# Minibinder changes at the surface of a CheY-like protein

The target was a CheY-like chemotaxis protein from Silicimonas algicola: MTDEPLTILAVEDEALIAMELEDLLKDLGHNVMGPASTPAAAIELLQSRKPDVAVVDANLAGKSAQPVVDALKDAGVPVILASGYEPNELKQFGLEGLLVSKPYRAKDLARALEHVLRSGKD

The starting design was a 70-residue minibinder: QPPPEDYDYTIAVRYRNPDDPLDSRIAAVRVRKGGKPLSDADIDAIVDWVVENVFGLDDRSGVTVRTRRN

Computed backbone of the complex, before any changes:
């Protein structure tokens, strides 16, 4: 169970972060599908291949990820949602605006993957 | 698809411990500069803040940084 490679669909609108997330998931021993940068691209990929699980950014370029989450649920694919925040402390840098998107921690992803696979067997 | 983000830059910050794949962290910072350049000093200050406050690390050991203009 914990030793089996998964095929993970990653849905992340930021190309640099998608690349780093793909690398992180590969370091955990998994295969990555996509990454897809938009809900439409993710849904299109899902029509061709079924991943074991998806990691989805809850906010894709300011838009809700709900359409892709709904499509994944309809296909029977478990979903791990990632969220982010805008810390007030970064305003002190004198920049016009900052957004810290969705930190990913490998330990949290590994734990979520294990939980999702165990729950999906029921 | 929807209108573009009005953020000018993205800073991707990755922490990796090569001895422990479970000890890896990723964050992105999207920055609005209104068309002005993002200086090296700006990047350093933001990265230091992420390393300390988002990652909870004492220094940049194991940290890599990539910057992209959108």
């Amino acid at each position: 169970m914990t030793d089996e490679p998964l095929t993970i669909l990653a849905v992340e609108d930021e190309a640099l972060i998608a690349m780093e997330l793909e690398d992180l998931l590969k370091d955990l021993g998994h295969n990555v599908m996509g990454p897809a940068s938009t809900p439409a691209a993710a849904i299109e990929l899902l029509q061709s291949r079924k991943p074991d699980v998806a990691v989805v950014d809850a906010n894709l370029a300011g838009k809700s990820a709900q359409p892709v989450v709904d499509a994944l649920k309809d296909a029977g694919v478990p979903v791990i949602l990632a969220s982010g925040y805008e810390p007030n402390e970064l305003k002190q840098f004198g920049l016009e605006g900052l957004l810290v998107s969705k930190p990913y921690r490998a330990k949290d992803l590994a734990r979520a993957l294990e939980h999702v696979l165990r729950s999906g067997k029921d | 698809q929807p209108p573009p983000e009005d953020y000018d830059y993205t800073i991707a910050v990755r922490y990796r411990n090569p001895d422990d794949p479970l000890d890896s962290r990723i964050a992105a910072v999207r920055v609005r500069k209104g068309g002005k350049p993002l200086s090296d000093a700006d990047i350093d200050a933001i990265v230091d803040w992420v390393v300390e406050n988002v990652f909870g690390l004492d220094d940049r050991s194991g940290v890599t940084v990539r910057t992209r203009r959108n």

## The site

The binder's second strand ran along the target, making backbone hydrogen bonds with L99, S101, Y104 and A106. Its first and third strands faced a target helix that mixed hydrophobic residues (L16, I17, L21, L24) with acidic ones (E20, D23, D27), with E14 just before it. The binder's own helix lay against target F93, L95 and P103.

All structures and binding effects here were computed and would need confirming by experiment.

## The binder's strands and N-terminus

Carrying R66E, the binder was predicted to bind far worse than the starting design. On the third strand, R66 had rested on target L16 and formed a salt bridge with target E20. The variant had no reliable pose, but replacing that attraction with two facing negative charges was a likely cause.

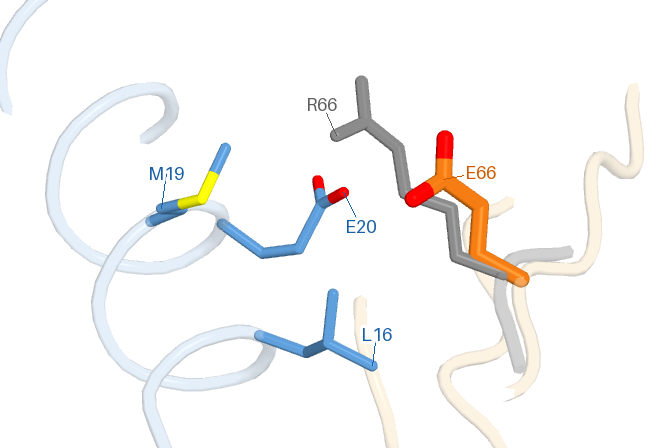
R66E near target L16, M19 and E20, with the old side chain gray, the new one orange and target residues blue. Only one of the repeated predictions is pictured each time, with dashes for its possible hydrogen bonds; some don't hold up in repeat predictions, and the text doesn't count them.

Swapping in I26L gave a stronger predicted binder, which became the running best. This second-strand residue kept its backbone hydrogen bond with target Y104 and its packing against E20, L21 and Y104. It lost target I17 and L24, while binder T10 picked up I17. Leucine branches farther from the backbone and may have fitted more comfortably, though the contacts alone did not explain the gain.

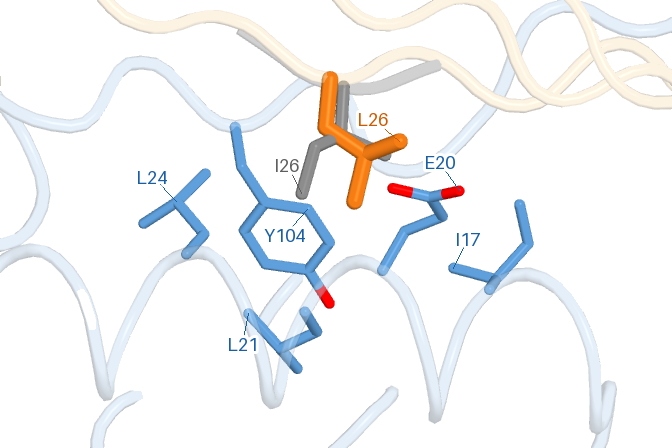
I26L among target I17, E20, L21, L24 and Y104.

The modelled effect of Q1G was favorable, and it was carried forward too. Q1 had made no lasting contact, whereas the backbone of G1 hydrogen-bonded to target D13 and D57 and to the backbone of N59, A61 and G62. Binder P4 also settled on target A61, although binder R30 lost its salt bridge to D13. Removing the side chain plausibly let the positively charged amino terminus tuck into this acidic pocket.

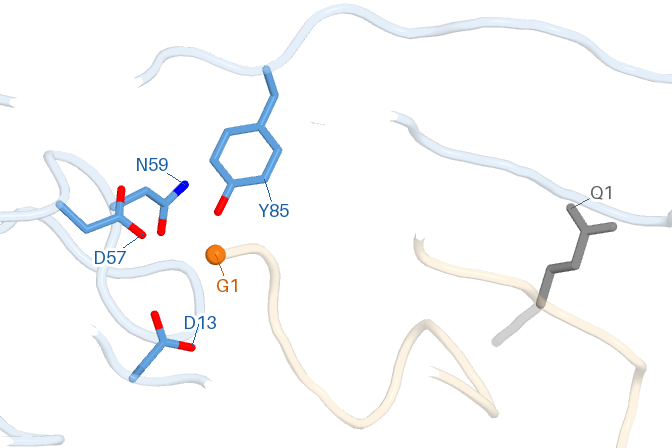
Q1G by target D13, D57, N59 and Y85, with the old binder overlaid on the new pose.

The predicted consequence of P3L plus R68E was weakened binding. P3, in the N-terminal loop, had sat against target G62, which leucine only grazed. On the third strand, E68 gave up the arginine's salt bridge to target E14 and most of its contact with L16. G1 also lost hydrogen bonds in its pocket. A looser loop or charge repulsion could have been responsible, and the pair did not separate them.

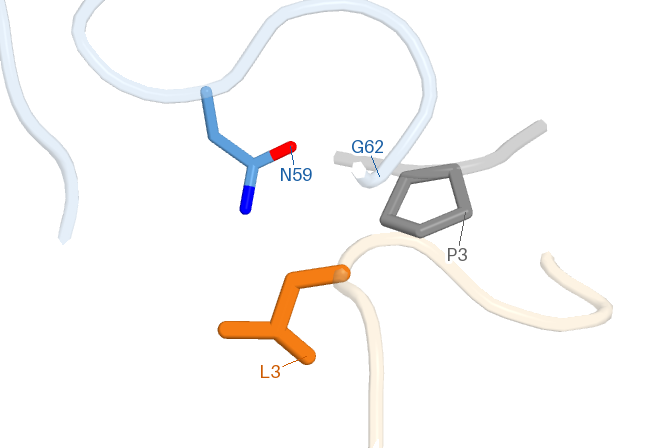
P3L near target N59 and G62, with the old binder overlaid on the new pose.

## The target's acidic helix and neighboring loop

With R14K and P21I, predicted affinity sank far below the running best. From the first strand, R14 had bridged to target E20, D23 and D27 and leaned on L24, but lysine kept only E20. In the following loop, I21 packed against target D27, which proline had just brushed, and G1 again lost bonds. Lysine cannot spread hydrogen bonds as widely as arginine, which may have mattered, though P21I could have contributed.

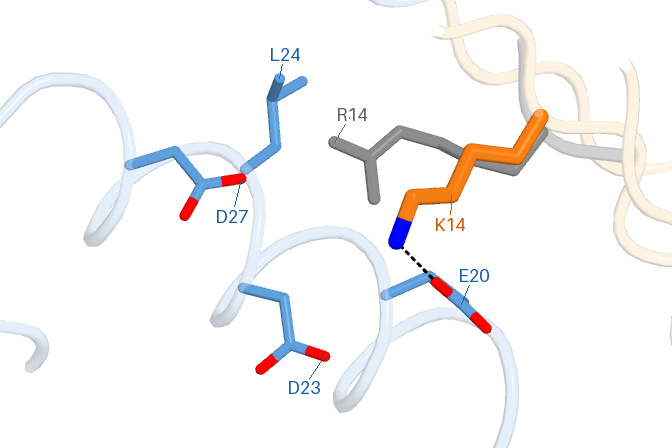
R14K facing target E20, D23, L24 and D27.

Carrying S24T, the binder was expected to bind much worse than the running best. At the start of the second strand, threonine kept the backbone hydrogen bond with target A106 and added contact with target L24. However, binder R14 and R16 both lost their salt bridges to target D23, and R14 left target L24. A branch so close to the backbone may have disturbed the neighboring arginines.

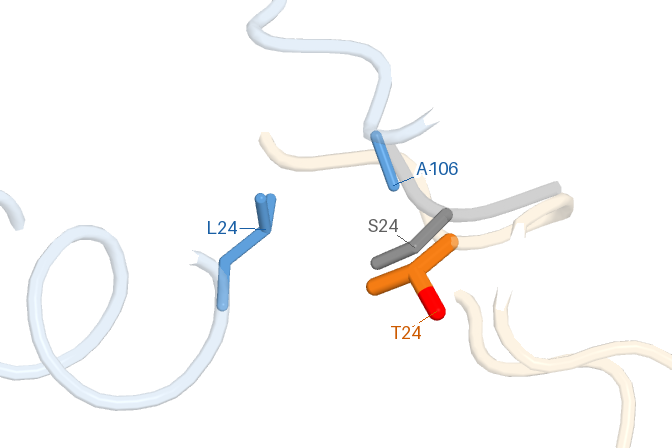
Binder S24T beside target L24 and A106.

Swapping in R14Q left a far weaker binder in the model. Glutamine offered a hydrogen bond to target E20 in place of the salt bridges to E20, D23 and D27, and G1 lost bonds as well. Together with the lysine variant, this suggested that the acidic patch favored arginine's combination of charge and reach.

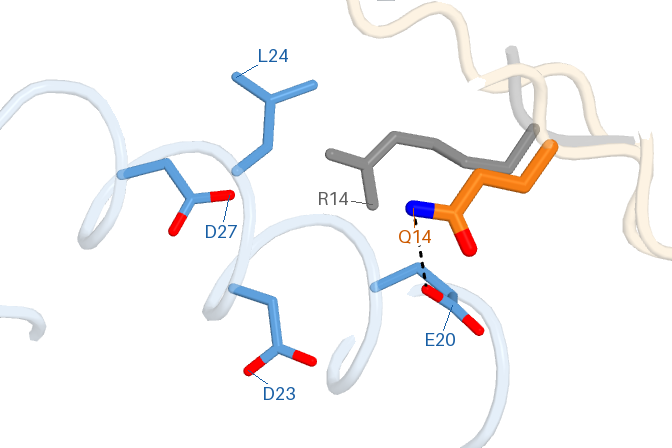
R14Q facing target E20, D23, L24 and D27.

The computed effect of S24P with W49E was severely detrimental. Binder S24 had made a backbone bond with target A106, and W49, on the binder's helix, had covered target L90 and F93. No trustworthy pose emerged. Proline lacks a backbone NH for strand pairing and glutamate suits a hydrophobic patch poorly, so either could have done the damage.

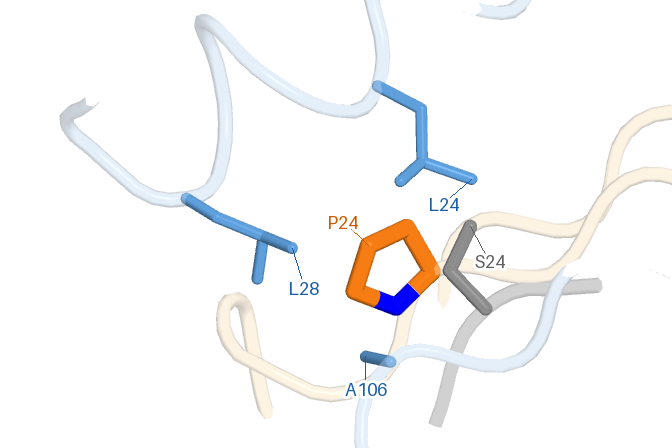
Binder S24P near target L24, L28 and A106.

## The binder's helix and outer strands

The predicted consequence of V54A was weaker binding. This helix position kept its backbone hydrogen bond to target R105, but alanine no longer reached target P103. Binder R30 gained salt bridges to target D13 and D57 as G1 lost its bonds there. The missing hydrophobic contact was the simplest explanation, although the distant rearrangement may also have counted.

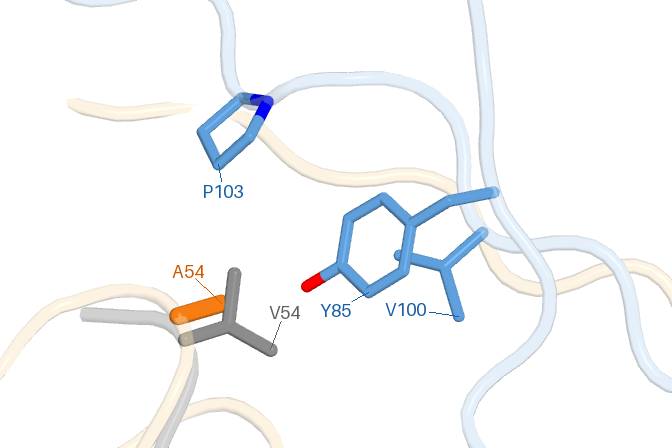
V54A with target Y85, V100 and P103.

The A12P variant's modelled affinity fell far below the running best. In the first strand, alanine had touched target L16, and proline touched I17 as well. Yet G1 lost its bonds to target D13, D57 and N59. Proline probably distorted the strand, at a cost the added contact could not repay.

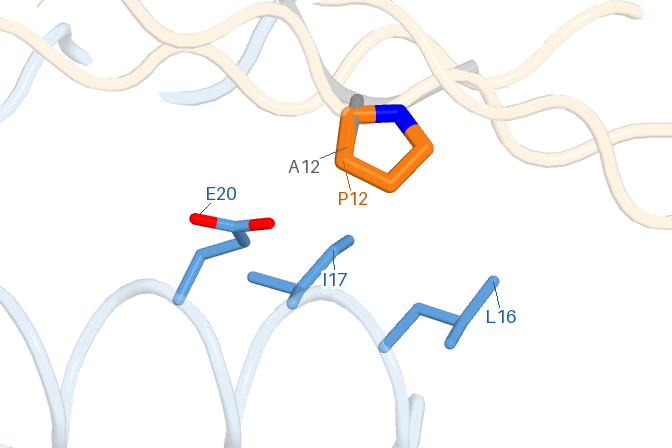
A12P against target L16, I17 and E20.

Carrying R16Q, the binder was predicted to bind far worse than the running best. This first-strand arginine had paired with target D23 and D27, whereas glutamine found no steady partner. Binder R14 also lost D23. A new salt bridge between binder D20 and target K107 apparently did not make up for removing positive charge from the acidic helix.

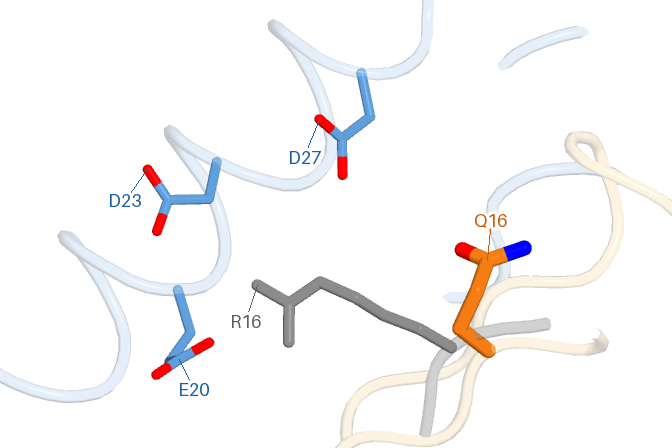
R16Q opposite target E20, D23 and D27.

Swapping in R68Y produced a much weaker predicted binder. Tyrosine lost the salt bridge to target E14 and hardly met L16, and binder T10 also came off E14. Binder R30 formed its own bridge to E14 without rescuing the variant. As with R68E earlier, the result was consistent with a preference for a long, positive side chain here.

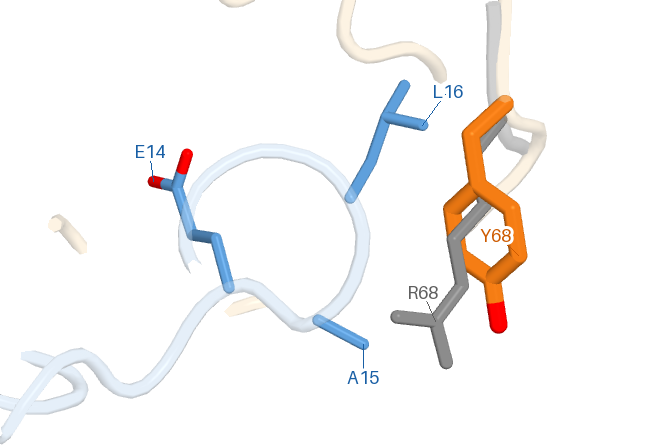
R68Y near target E14, A15 and L16.

## Around target E14 and D27

The modelled effect of S24M with R30Y was favorable, and the pair joined the running best. Both sat on the second strand. M24 kept the backbone bond with target A106 and packed against A106 and D27, so an unbranched side chain could be accommodated there. R30 had only skimmed the target, whereas Y30 lay against E14, Y85 and L99 and made a backbone bond with L99. Binder T10 gained a hydrogen bond to target E14, though binder R16 lost target D23. Either change could have supplied the benefit.

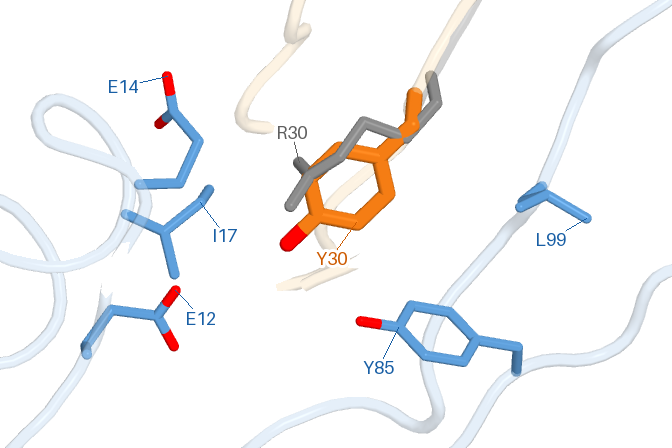
R30Y among target E12, E14, I17, Y85 and L99.

The predicted consequence of T10H plus R66Y was greatly weakened binding. On the first strand, T10 had hydrogen-bonded to target E14 and packed against I17, while binder R66 had held target L16 and E20. The model could not place this variant with confidence. Crowding by the rings and loss of the E20 salt bridge were both plausible causes.

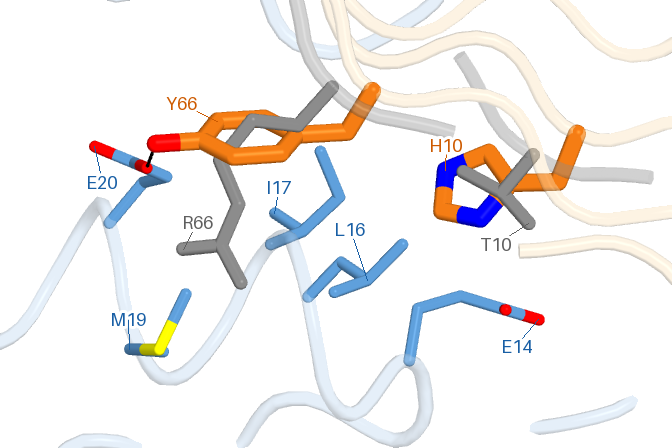
T10H and R66Y with target E14, L16, I17, M19 and E20.

With Y30R, a reversion that left M24 in place, predicted affinity dropped far below the running best. Arginine formed salt bridges with target E12 and D13 and kept the contacts with E14 and L99, but lost Y85. This isolated tyrosine as important to the earlier pair, and suggested that aromatic packing was worth more here than additional charge pairs.

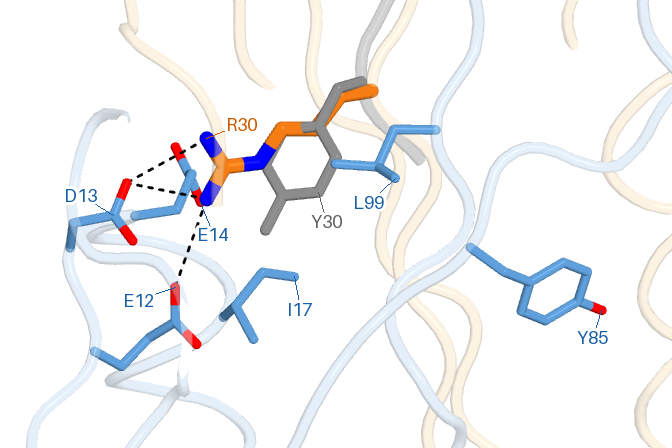
Y30R among target E12, D13, E14, I17, Y85 and L99.

Carrying R16F, the binder was expected to bind worse than the running best. The arginine's remaining salt bridge, to target D27, disappeared, and phenylalanine made no lasting contact. Like glutamine, it had no charge to offer the aspartate, which probably explained the loss.

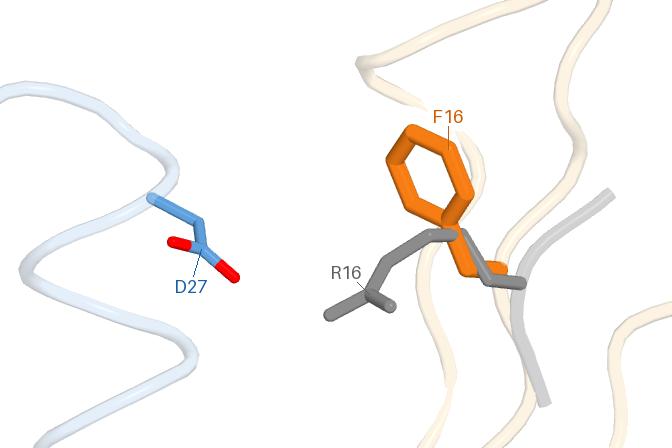
R16F opposite target D27.

## The whole interface

The best design carried Q1G, S24M, I26L and R30Y. It had a confidently modelled interface and was predicted to bind far better than the start.

Its sequence was: GPPPEDYDYTIAVRYRNPDDPLDMRLAAVYVRKGGKPLSDADIDAIVDWVVENVFGLDDRSGVTVRTRRN

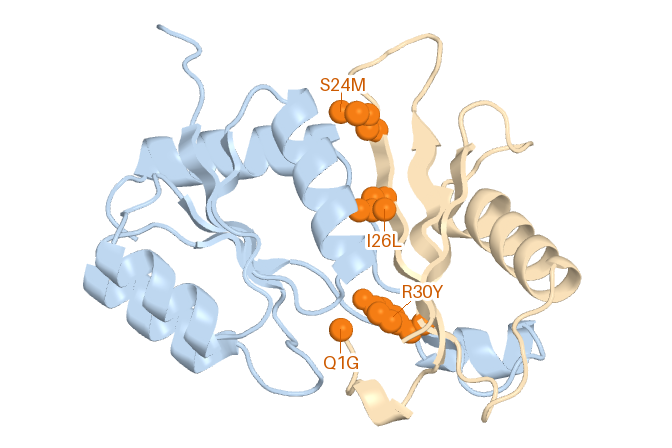
The final complex, with the target pale blue, the binder pale orange and side chains that differ from the start as orange spheres.

The predictions favored a binder whose second strand paired with the target backbone from G97 to A106, with leucine at binder position 26 against target L21 and Y104, and tyrosine at 30 against target Y85 and L99. Methionine was accommodated at 24, with no demonstrated benefit of its own. Glycine at position 1 suited the pocket at target D13 and D57, and valine at 54 covered target P103. Binder T10 and W49 also sat in the interface, but were never changed alone.

Along the acidic face, the models favored arginine at binder positions 14, 16, 66 and 68, facing target E14, E20, D23 and D27. They argued against neutral or acidic replacements there, proline within the strands, threonine at 24, and trading the ring at 30 for extra salt bridges. Many weaker variants also loosened G1, so the predictions favored keeping that terminus seated even when changing distant positions.